# Designing a minibinder against a DsrE family protein from Halobacteria

Target sequence: MRTVLHCSAGAPDAQRHALANAANLLADETVALSAVAVVFNGDGVEAVRADSSVADDVRGLLARTPEETNAADAPSIEVCACGNSLAGRDIPADELVYGVDVVSSGVGELTRRQADGYAYVKAP

Starting binder sequence: NYFAEYQRTLARQLERSPTDAPARRLLRRILRNLREAGDPEALREVEARFANSGNPRIRRVVEEVRAEQ

In silico complex, binder last:
């Protein structure tokens, strides 16, 4: 299974909840997970700033990335930020948590992933 | 094109960072994103920075993404 979690919320508690849902999904042995991505758009992109109150949660999640990206027993882990949302808020790439992916648009990435067989979860 | 500029900045930071699994995954995404951006000069620039890396796992990422077209 592949899952994409979507957070557009600016509130740190909501952002923390989205990241906790990703961690819970990775820990859930009842789910045969091969990939999880968390996509932040709108005000949610504040979560991926290096100085955000949830930055350590983002770092912790990305640190669980398997050594081999195509390893059969380890899911891939991604955190993505909407480039349009970052640009509109004047957030430069060098102010992001290291390892965060910047996509052209958050909704475009969500669309591509769902077309590629990702289950969509609004989180929250 | 600010999207390509985001990718260039991420690539510069990655070049200065230790190579680990998150870094290799990010490089793969940067290269794919630059191809989607339609900026072949930026794509070739970033490829050139990493194609001759002393780390064979980094060289493999560049080769694999290039093979995807």
């Amino acid at each position: 299974m592949r899952t994409v979690l979507h957070c557009s919320a600016g509130a740190p508690d909501a952002q923390r909840h989205a990241l906790a849902n990703a961690a819970n999904l990775l820990a859930d042995e009842t789910v045969a997970l091969s990939a999880v991505a968390v996509v932040f758009n709108g005000d949610g992109v504040e979560a991926v700033r290096a100085d955000s109150s949830v930055a350590d949660d983002v770092r912790g999640l990305l640190a669980r990335t398997p050594e081999e990206t195509n390893a059969a027993d380890a899911p891939s882990i991604e955190v993505c930020a909407c480039g349009n949302s970052l640009a509109g808020r004047d957030i430069p790439a060098d102010e992001l948590v290291y390892g965060v992916d910047v996509v052209s648009s958050g909704v475009g990435e969500l669309t591509r992933r769902q077309a590629d067989g990702y289950a969509y979860v609004k989180a929250p | 094109n600010y999207f390509a500029e985001y990718q260039r900045t991420l690539a510069r930071q990655l070049e200065r960072s230790p190579t680990d699994a998150p870094a290799r995954r990010l490089l793969r995404r940067i290269l794919r994103n630059l191809r989607e951006a339609g900026d072949p000069e930026a794509l070739r620039e970033v490829e050139a920075r990493f194609a001759n890396s002393g780390n064979p796992r980094i060289r493999r990422v560049v080769e694999e993404v290039r093979a995807e077209q």

The 69-residue binder lays its first two helices against the target. The site includes the target's Tyr98 to Ser104 stretch, a patch around Leu86, Ala87 and Ala93, and acidic residues such as Glu67 and Glu78. All structures, and all gains, losses and ties in binding, are computed rather than measured.

## Trial 1

Problem: How would binding shift if the binder took on Q7N, T9V, D20P and P22Q?

Solution: It is predicted to weaken greatly. The shorter Asn7 loses Gln7's hydrogen bond to the target's Val102 backbone, and residue 22 leaves target Thr65. Val9 packs as threonine does, and residue 20 has no steady contact either way. The binder shifts and its Tyr6 loses both hydrogen bonds, but no single substitution can be blamed.

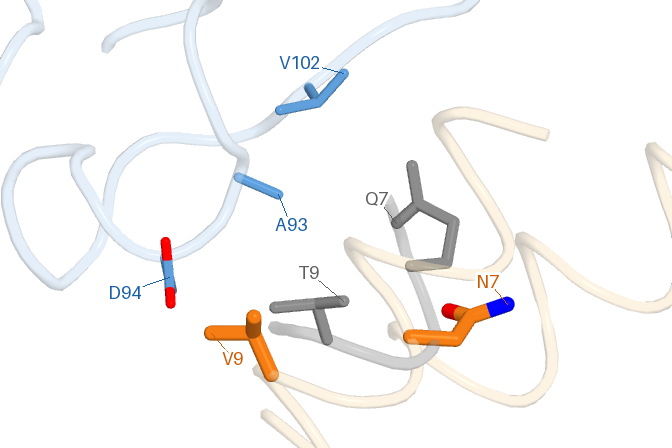
T9V and Q7N near Ala93, Asp94 and Val102, with old side chains gray, new ones orange and target residues blue. Only one of the repeated predictions is pictured each time, with dashes for its possible hydrogen bonds; only those that persist from model to model count as bonds in the text.

## Trial 2

Problem: Does the N33H variant retain, exceed or fall short of the starting design's binding?

Solution: It exceeds it in the prediction. His33 keeps asparagine's hydrogen bonds to the target's Asp101 and Val102 backbone and adds packing against Val103. The ring probably helps by covering more surface while remaining polar. Binder Ala21 also gains a backbone hydrogen bond to target Glu67. N33H is carried forward.

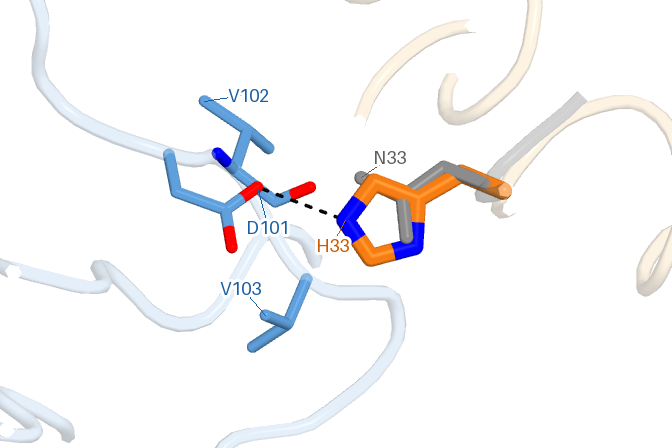
N33H beside target Asp101, Val102 and Val103.

## Trial 3

Problem: Which tag fits F3M against the best design so far: better, worse or tie?

Solution: Worse, by a large computed margin. Phe3 rests against the target's Val102, Val103 and Ser104, whereas the methionine variant cannot be placed reliably. This surface seems to suit a broad, rigid ring more than a flexible chain.

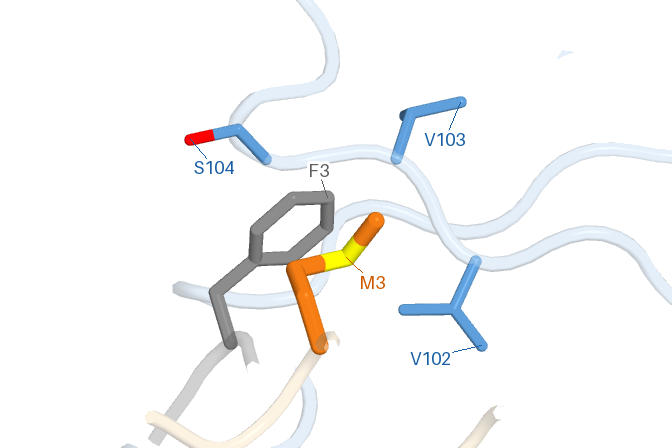
F3M beside target Val102, Val103 and Ser104.

## Trial 4

Problem: After F3D, A21Q, L26F and R29A, does the binder attach better?

Solution: No, it is expected to attach far less well, and no convincing bound arrangement emerges. The substitutions replace the Phe3 ring with a charge and remove Arg29's salt bridges to target Glu78, Asp101 and Glu109. Either could be costly, though the four effects cannot be separated.

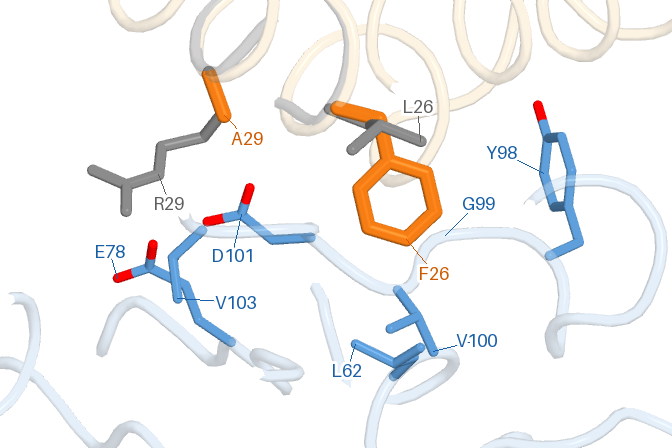
R29A and L26F laid onto the earlier design's pose, near target Glu78, Gly99 and Asp101.

## Trial 5

Problem: What would happen to binding with Y6W?

Solution: It would likely weaken sharply, according to the model. Tyr6 lies against target Leu86, Pro92, Ala93 and Val102 and hydrogen-bonds to the backbone of Ala87 and Ile91. With tryptophan, the binder's placement is uncertain. The larger ring, which lacks a hydroxyl, may fit this patch poorly.

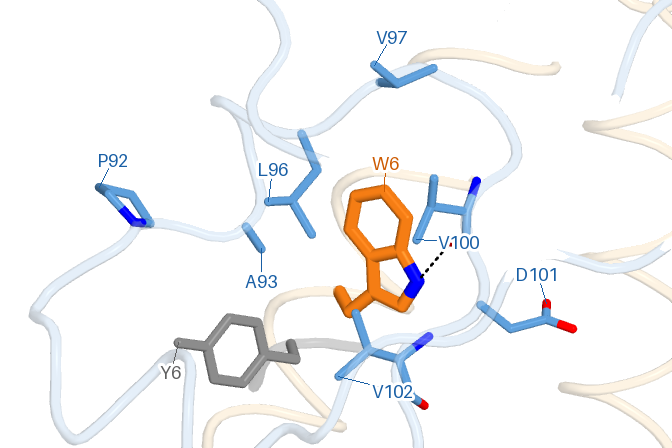
Y6W near target Pro92, Ala93 and Val102.

## Trial 6

Problem: Does the Y6M, L10R, S17D and H33R variant match, exceed or fall short of the best design so far?

Solution: Its predicted binding falls short. Met6 packs without tyrosine's hydrogen bonds, and Asp17 gives up serine's contact with target Tyr98. Arg10 adds a hydrogen bond to the target's Val100 backbone. Arg33 trades histidine's hydrogen bonds for salt bridges to target Asp101 and Glu109, but repulsion from nearby Arg112 and Arg113 may offset them.

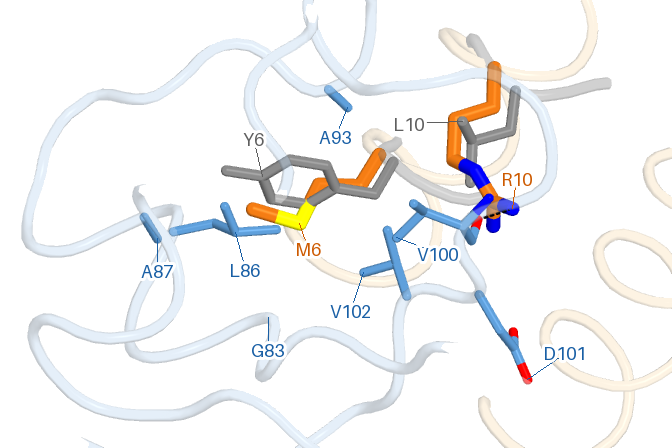
Y6M and L10R near target Leu86, Ala93, Val100 and Val102.

## Trial 7

Problem: Is the Y6I variant better, worse or a tie?

Solution: Much worse, as modelled, with no dependable binding position. Isoleucine branches close to the backbone, so it may fail to span the patch that Tyr6 covers, and it cannot supply the hydrogen bonds to target Ala87 and Ile91.

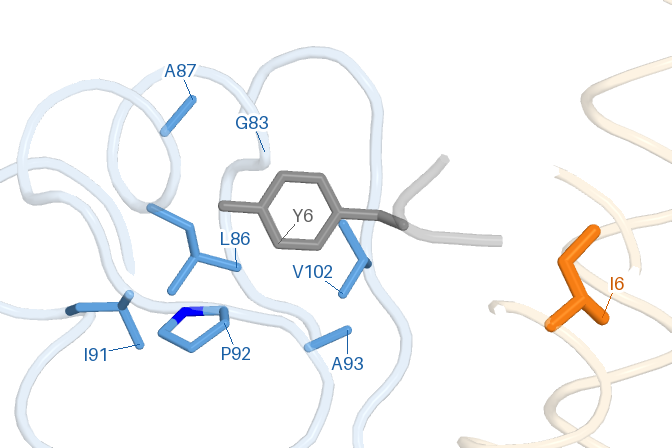
Y6I laid onto the earlier design's pose, near target Leu86, Ala87 and Ile91.

## Trial 8

Problem: Could you say whether the binder attaches better after L10Q?

Solution: No, it is predicted to attach less well. Gln10 gains a hydrogen bond to the target's Val100 backbone but loses leucine's packing against Ala93 and Val102. The polar contact apparently does not repay the lost nonpolar one.

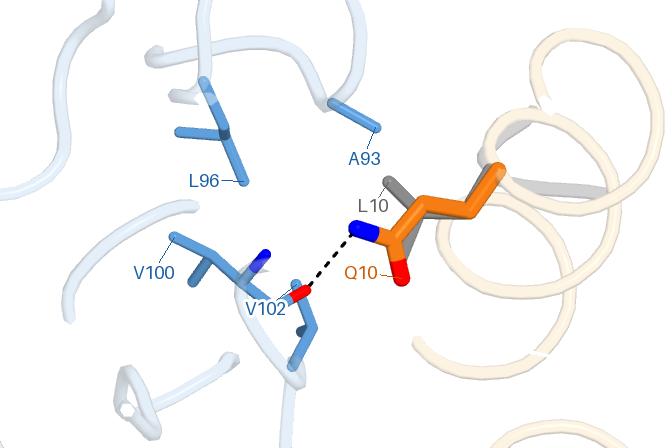
L10Q near target Ala93, Val100 and Val102.

## Trial 9

Problem: How would binding shift with Y6M, T9V, S17D and P22H?

Solution: A steep drop is predicted. The original residues touch the target at Leu86, Ala93, Tyr98 and Thr65, among others. The variant has no trustworthy placement, so its contacts cannot show which change matters.

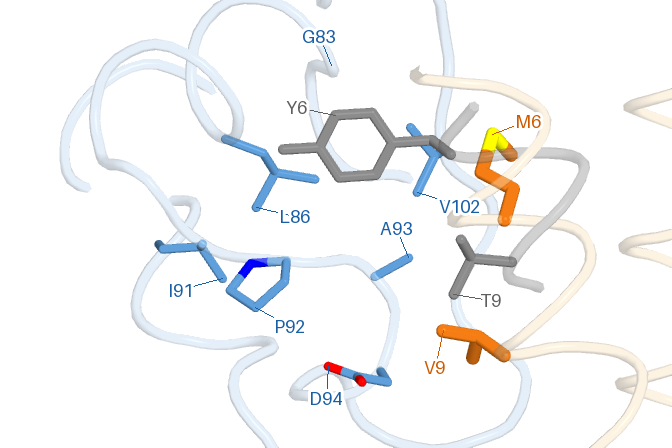
Y6M and T9V laid onto the earlier design's pose, near target Leu86, Ala93 and Asp94.

## Trial 10

Problem: With Y2R, L26Y and P40L, does binding equal, exceed or fall short of that of the best design so far?

Solution: It falls far short in the calculation. Arg2 touches target Ala87 as tyrosine does, and residue 40 has no steady contact. Tyr26 exchanges leucine's contact with target Asp101 for Tyr98 and Val100. Elsewhere, binder Ala21 and Arg24 lose a hydrogen bond and a salt bridge to target Glu67, and binder Leu14 leaves Tyr98, which may contribute.

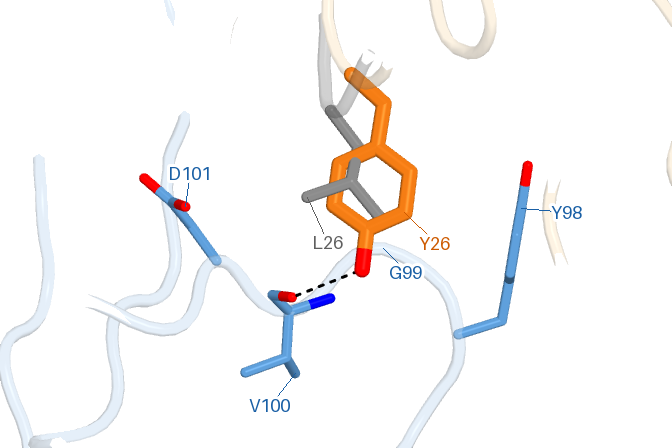
L26Y beside target Tyr98, Gly99, Val100 and Asp101.

## Trial 11

Problem: Which tag suits Y6M, L10R, L14V and E36R together: better, worse or tie?

Solution: Better, by prediction. Met6 lacks tyrosine's hydrogen bonds but nestles against target Gly83, Leu86, Ala87 and Ala93. Arg10 keeps leucine's contact with target Val102, bonds to the Val100 backbone and forms a salt bridge with Asp101, so it offers packing that Gln10 lacks. The shorter Val14 only grazes target Tyr98, while Arg36 newly meets target Arg112 despite their like charges.

Y6M and L10R also appear in the losing variant of trial 6, so the accompanying changes seem to matter. All four substitutions are carried forward.

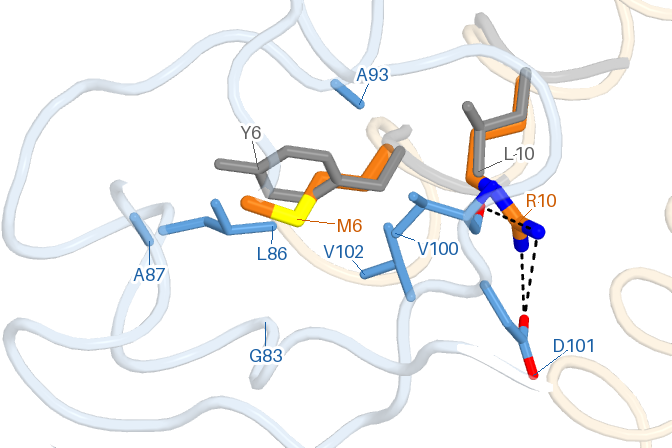
Y6M and L10R near target Leu86, Ala87, Val100 and Asp101.

## Trial 12

Problem: Does the binder attach better after L26H, R29D, H33Y and R36K?

Solution: No, its modelled attachment is far poorer, and its position is unresolved. Arg29 pairs with target Glu78, Asp101 and Glu109, which would probably repel an aspartate. His33's hydrogen bonds are also at stake, so the charge reversal may be only part of the cause.

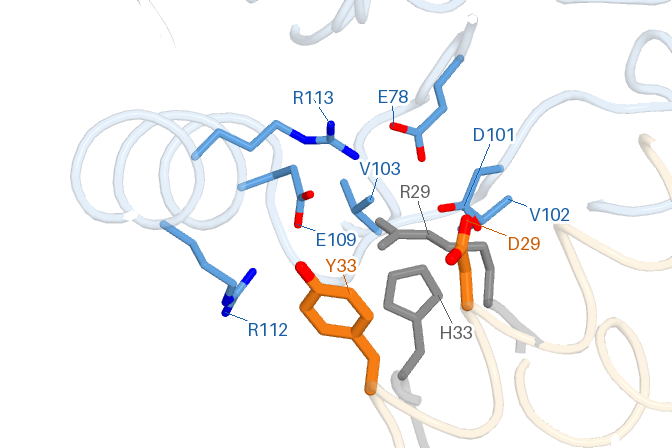
R29D and H33Y laid onto the earlier design's pose, near target Glu78, Asp101 and Glu109.

## Trial 13

Problem: How would binding respond to Y2R, T19D and L26Y?

Solution: It is expected to strengthen. Arg2 keeps the packing against target Ala87, adding a hydrogen bond to its backbone and a salt bridge with Asp90. Tyr26 covers target Tyr98 and Gly99 as leucine does, and residue 19 loses a faint touch on Tyr98.

Y2R and L26Y are also part of trial 10, where the surrounding sequence differs and Arg2 makes neither polar contact. That may help explain the opposite outcomes. All three substitutions are carried forward.

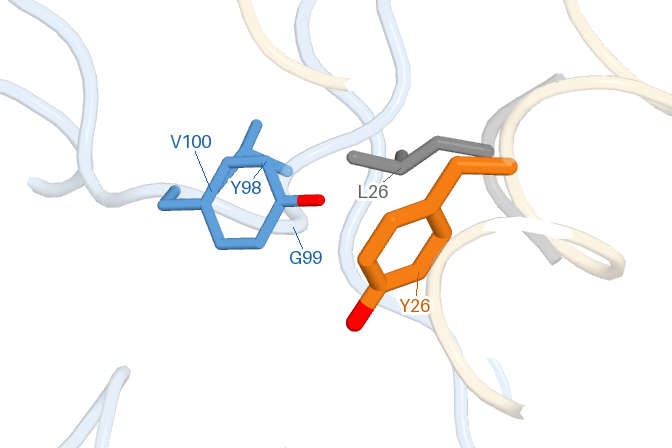
L26Y beside target Tyr98, Gly99 and Val100.

## Trial 14

Problem: Does the E41D variant retain, exceed or fall short of the binding of the best design so far?

Solution: It roughly retains it, as computed. Residue 41, in the binder's third helix, keeps its charge and makes no lasting target contact in either form. Glu41 stays.

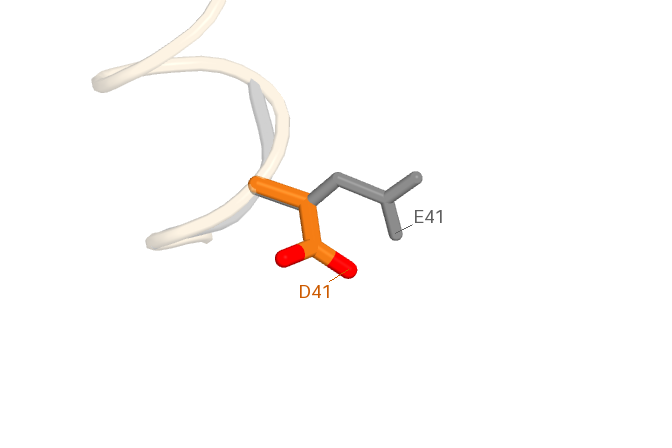
E41D, with no target residue close enough to draw.

## Trial 15

Problem: Should R29N be tagged better, worse or tie?

Solution: Worse, with a large predicted loss. Asn29 still touches target Asp101 but loses arginine's packing and salt bridge with Glu78. Binder Arg2 also loses its bridge to target Asp90. This acidic area appears to favor a long, positive side chain at position 29.

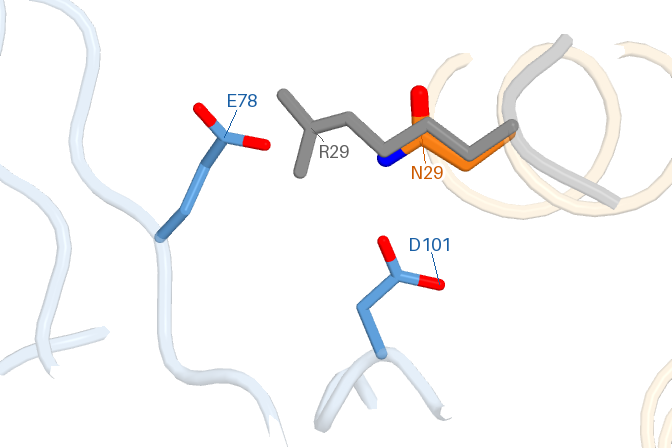
R29N near target Glu78 and Asp101.

## Trial 16

Problem: Would you say the binder attaches better after Q7N, S17D and N52R?

Solution: No, far less well in the model. Asp17 loses serine's hydrogen bond and packing with target Tyr98. Asn7 keeps the bond to the target's Val102 backbone, and residue 52 remains free of steady contacts. Binder Arg2 loses its polar contacts and Arg10 switches backbone partners, so the cost may be spread across the interface.

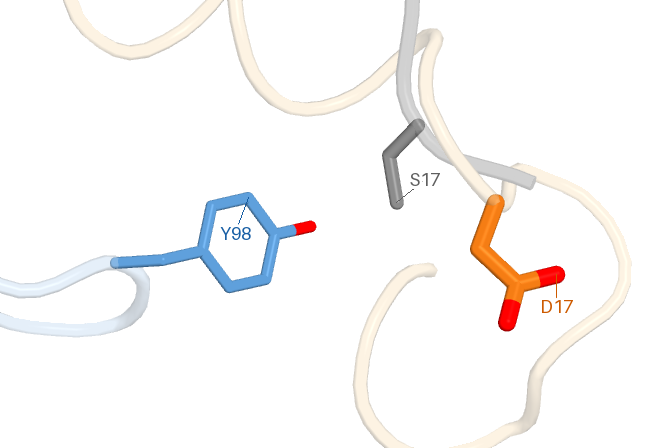
S17D near target Tyr98.

## Trial 17

Problem: How would binding shift if the binder took on R25K?

Solution: It is predicted to stay about the same. Arg25 leans on target Thr65, while Lys25 keeps the positive charge and instead hydrogen-bonds to the target's Ile77 backbone. The exchange seems even, and Arg25 stays.

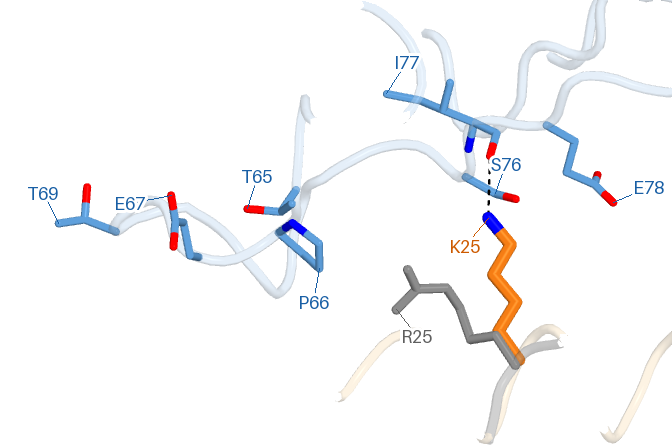
R25K near target Thr65, Ile77 and Glu78.

## Trial 18

Problem: Does the H33Y variant match, exceed or fall short of the best design so far?

Solution: Its computed binding falls far short. Tyr33 still lies against target Asp101 and Val103 but loses histidine's hydrogen bonds to Asp101 and the Val102 backbone. Binder Arg2 and Arg29 also lose salt bridges. A ring alone therefore seems insufficient here.

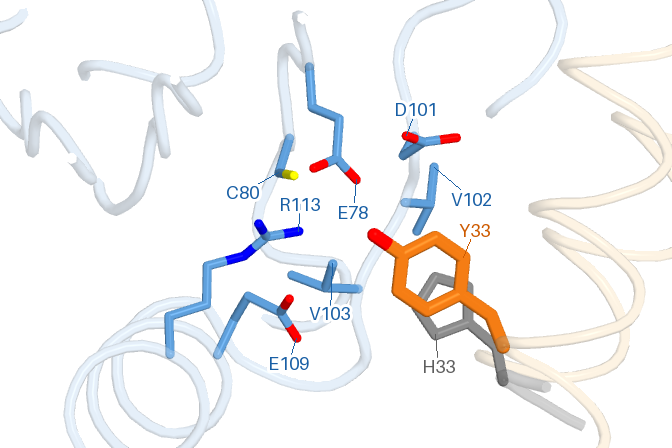
H33Y near target Asp101, Val102 and Val103.

## Trial 19

Problem: Is the variant with R2V, F3A, R10L and R25L better, worse or a tie?

Solution: Far worse, by prediction. Val2 and Leu10 give up the salt bridges to target Asp90 and Asp101. Ala3 reaches target Ser104 but no longer Val102 or Val103, and Leu25 merely brushes Thr65. Lost charge pairing and lost packing may both contribute.

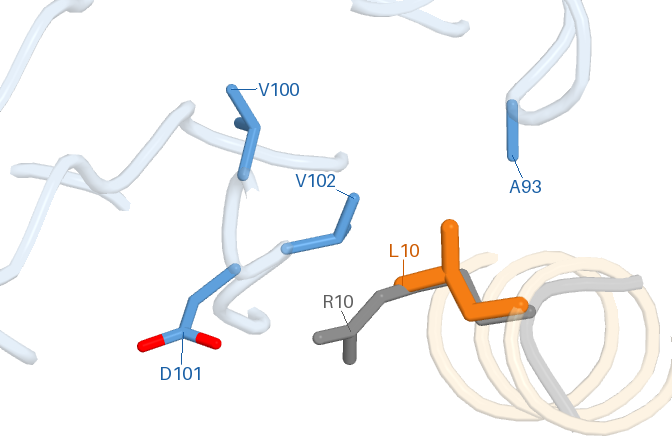
R10L near target Ala93, Val100, Asp101 and Val102.

## The final design and what the target wants

The best design overall comes from trial 13, and its predicted binding is far better than the starting design's. It carries Y2R, Y6M, L10R, L14V, T19D, L26Y, N33H and E36R, and its interface is modelled with confidence.

Final sequence: NRFAEMQRTRARQVERSPDDAPARRYLRRILRHLRRAGDPEALREVEARFANSGNPRIRRVVEEVRAEQ

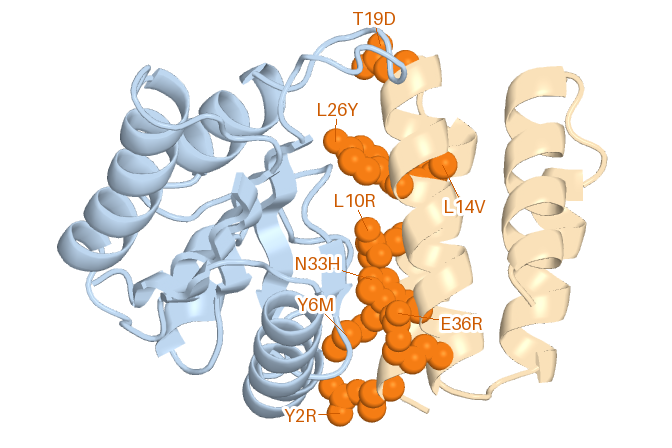
The final complex, with the target pale blue, the binder pale orange and side chains that differ from the start as orange spheres.

In the binder's first helix, the predictions favor phenylalanine at position 3, over target Val102 to Ser104. Position 6 covers target Leu86 and Ala93 with tyrosine or, alongside suitable changes, methionine. Position 10 favors a side chain that packs against target Val102, as leucine and arginine do. Arginines at 2 and 10 can pair with target Asp90 and Asp101, though their support comes only from combined substitutions.

In the second helix, the predictions favor a long, positive residue at 29, facing target Glu78, and histidine at 33, which combines hydrogen bonds with packing. Positions 25 and 41 tolerate the conservative swaps tried.

The predictions argue against methionine at 3, tryptophan or isoleucine at 6, glutamine at 10, asparagine at 29 and tyrosine at 33. They also lean toward keeping the hydrogen-bonding Gln7 and Ser17, although neither is tested alone.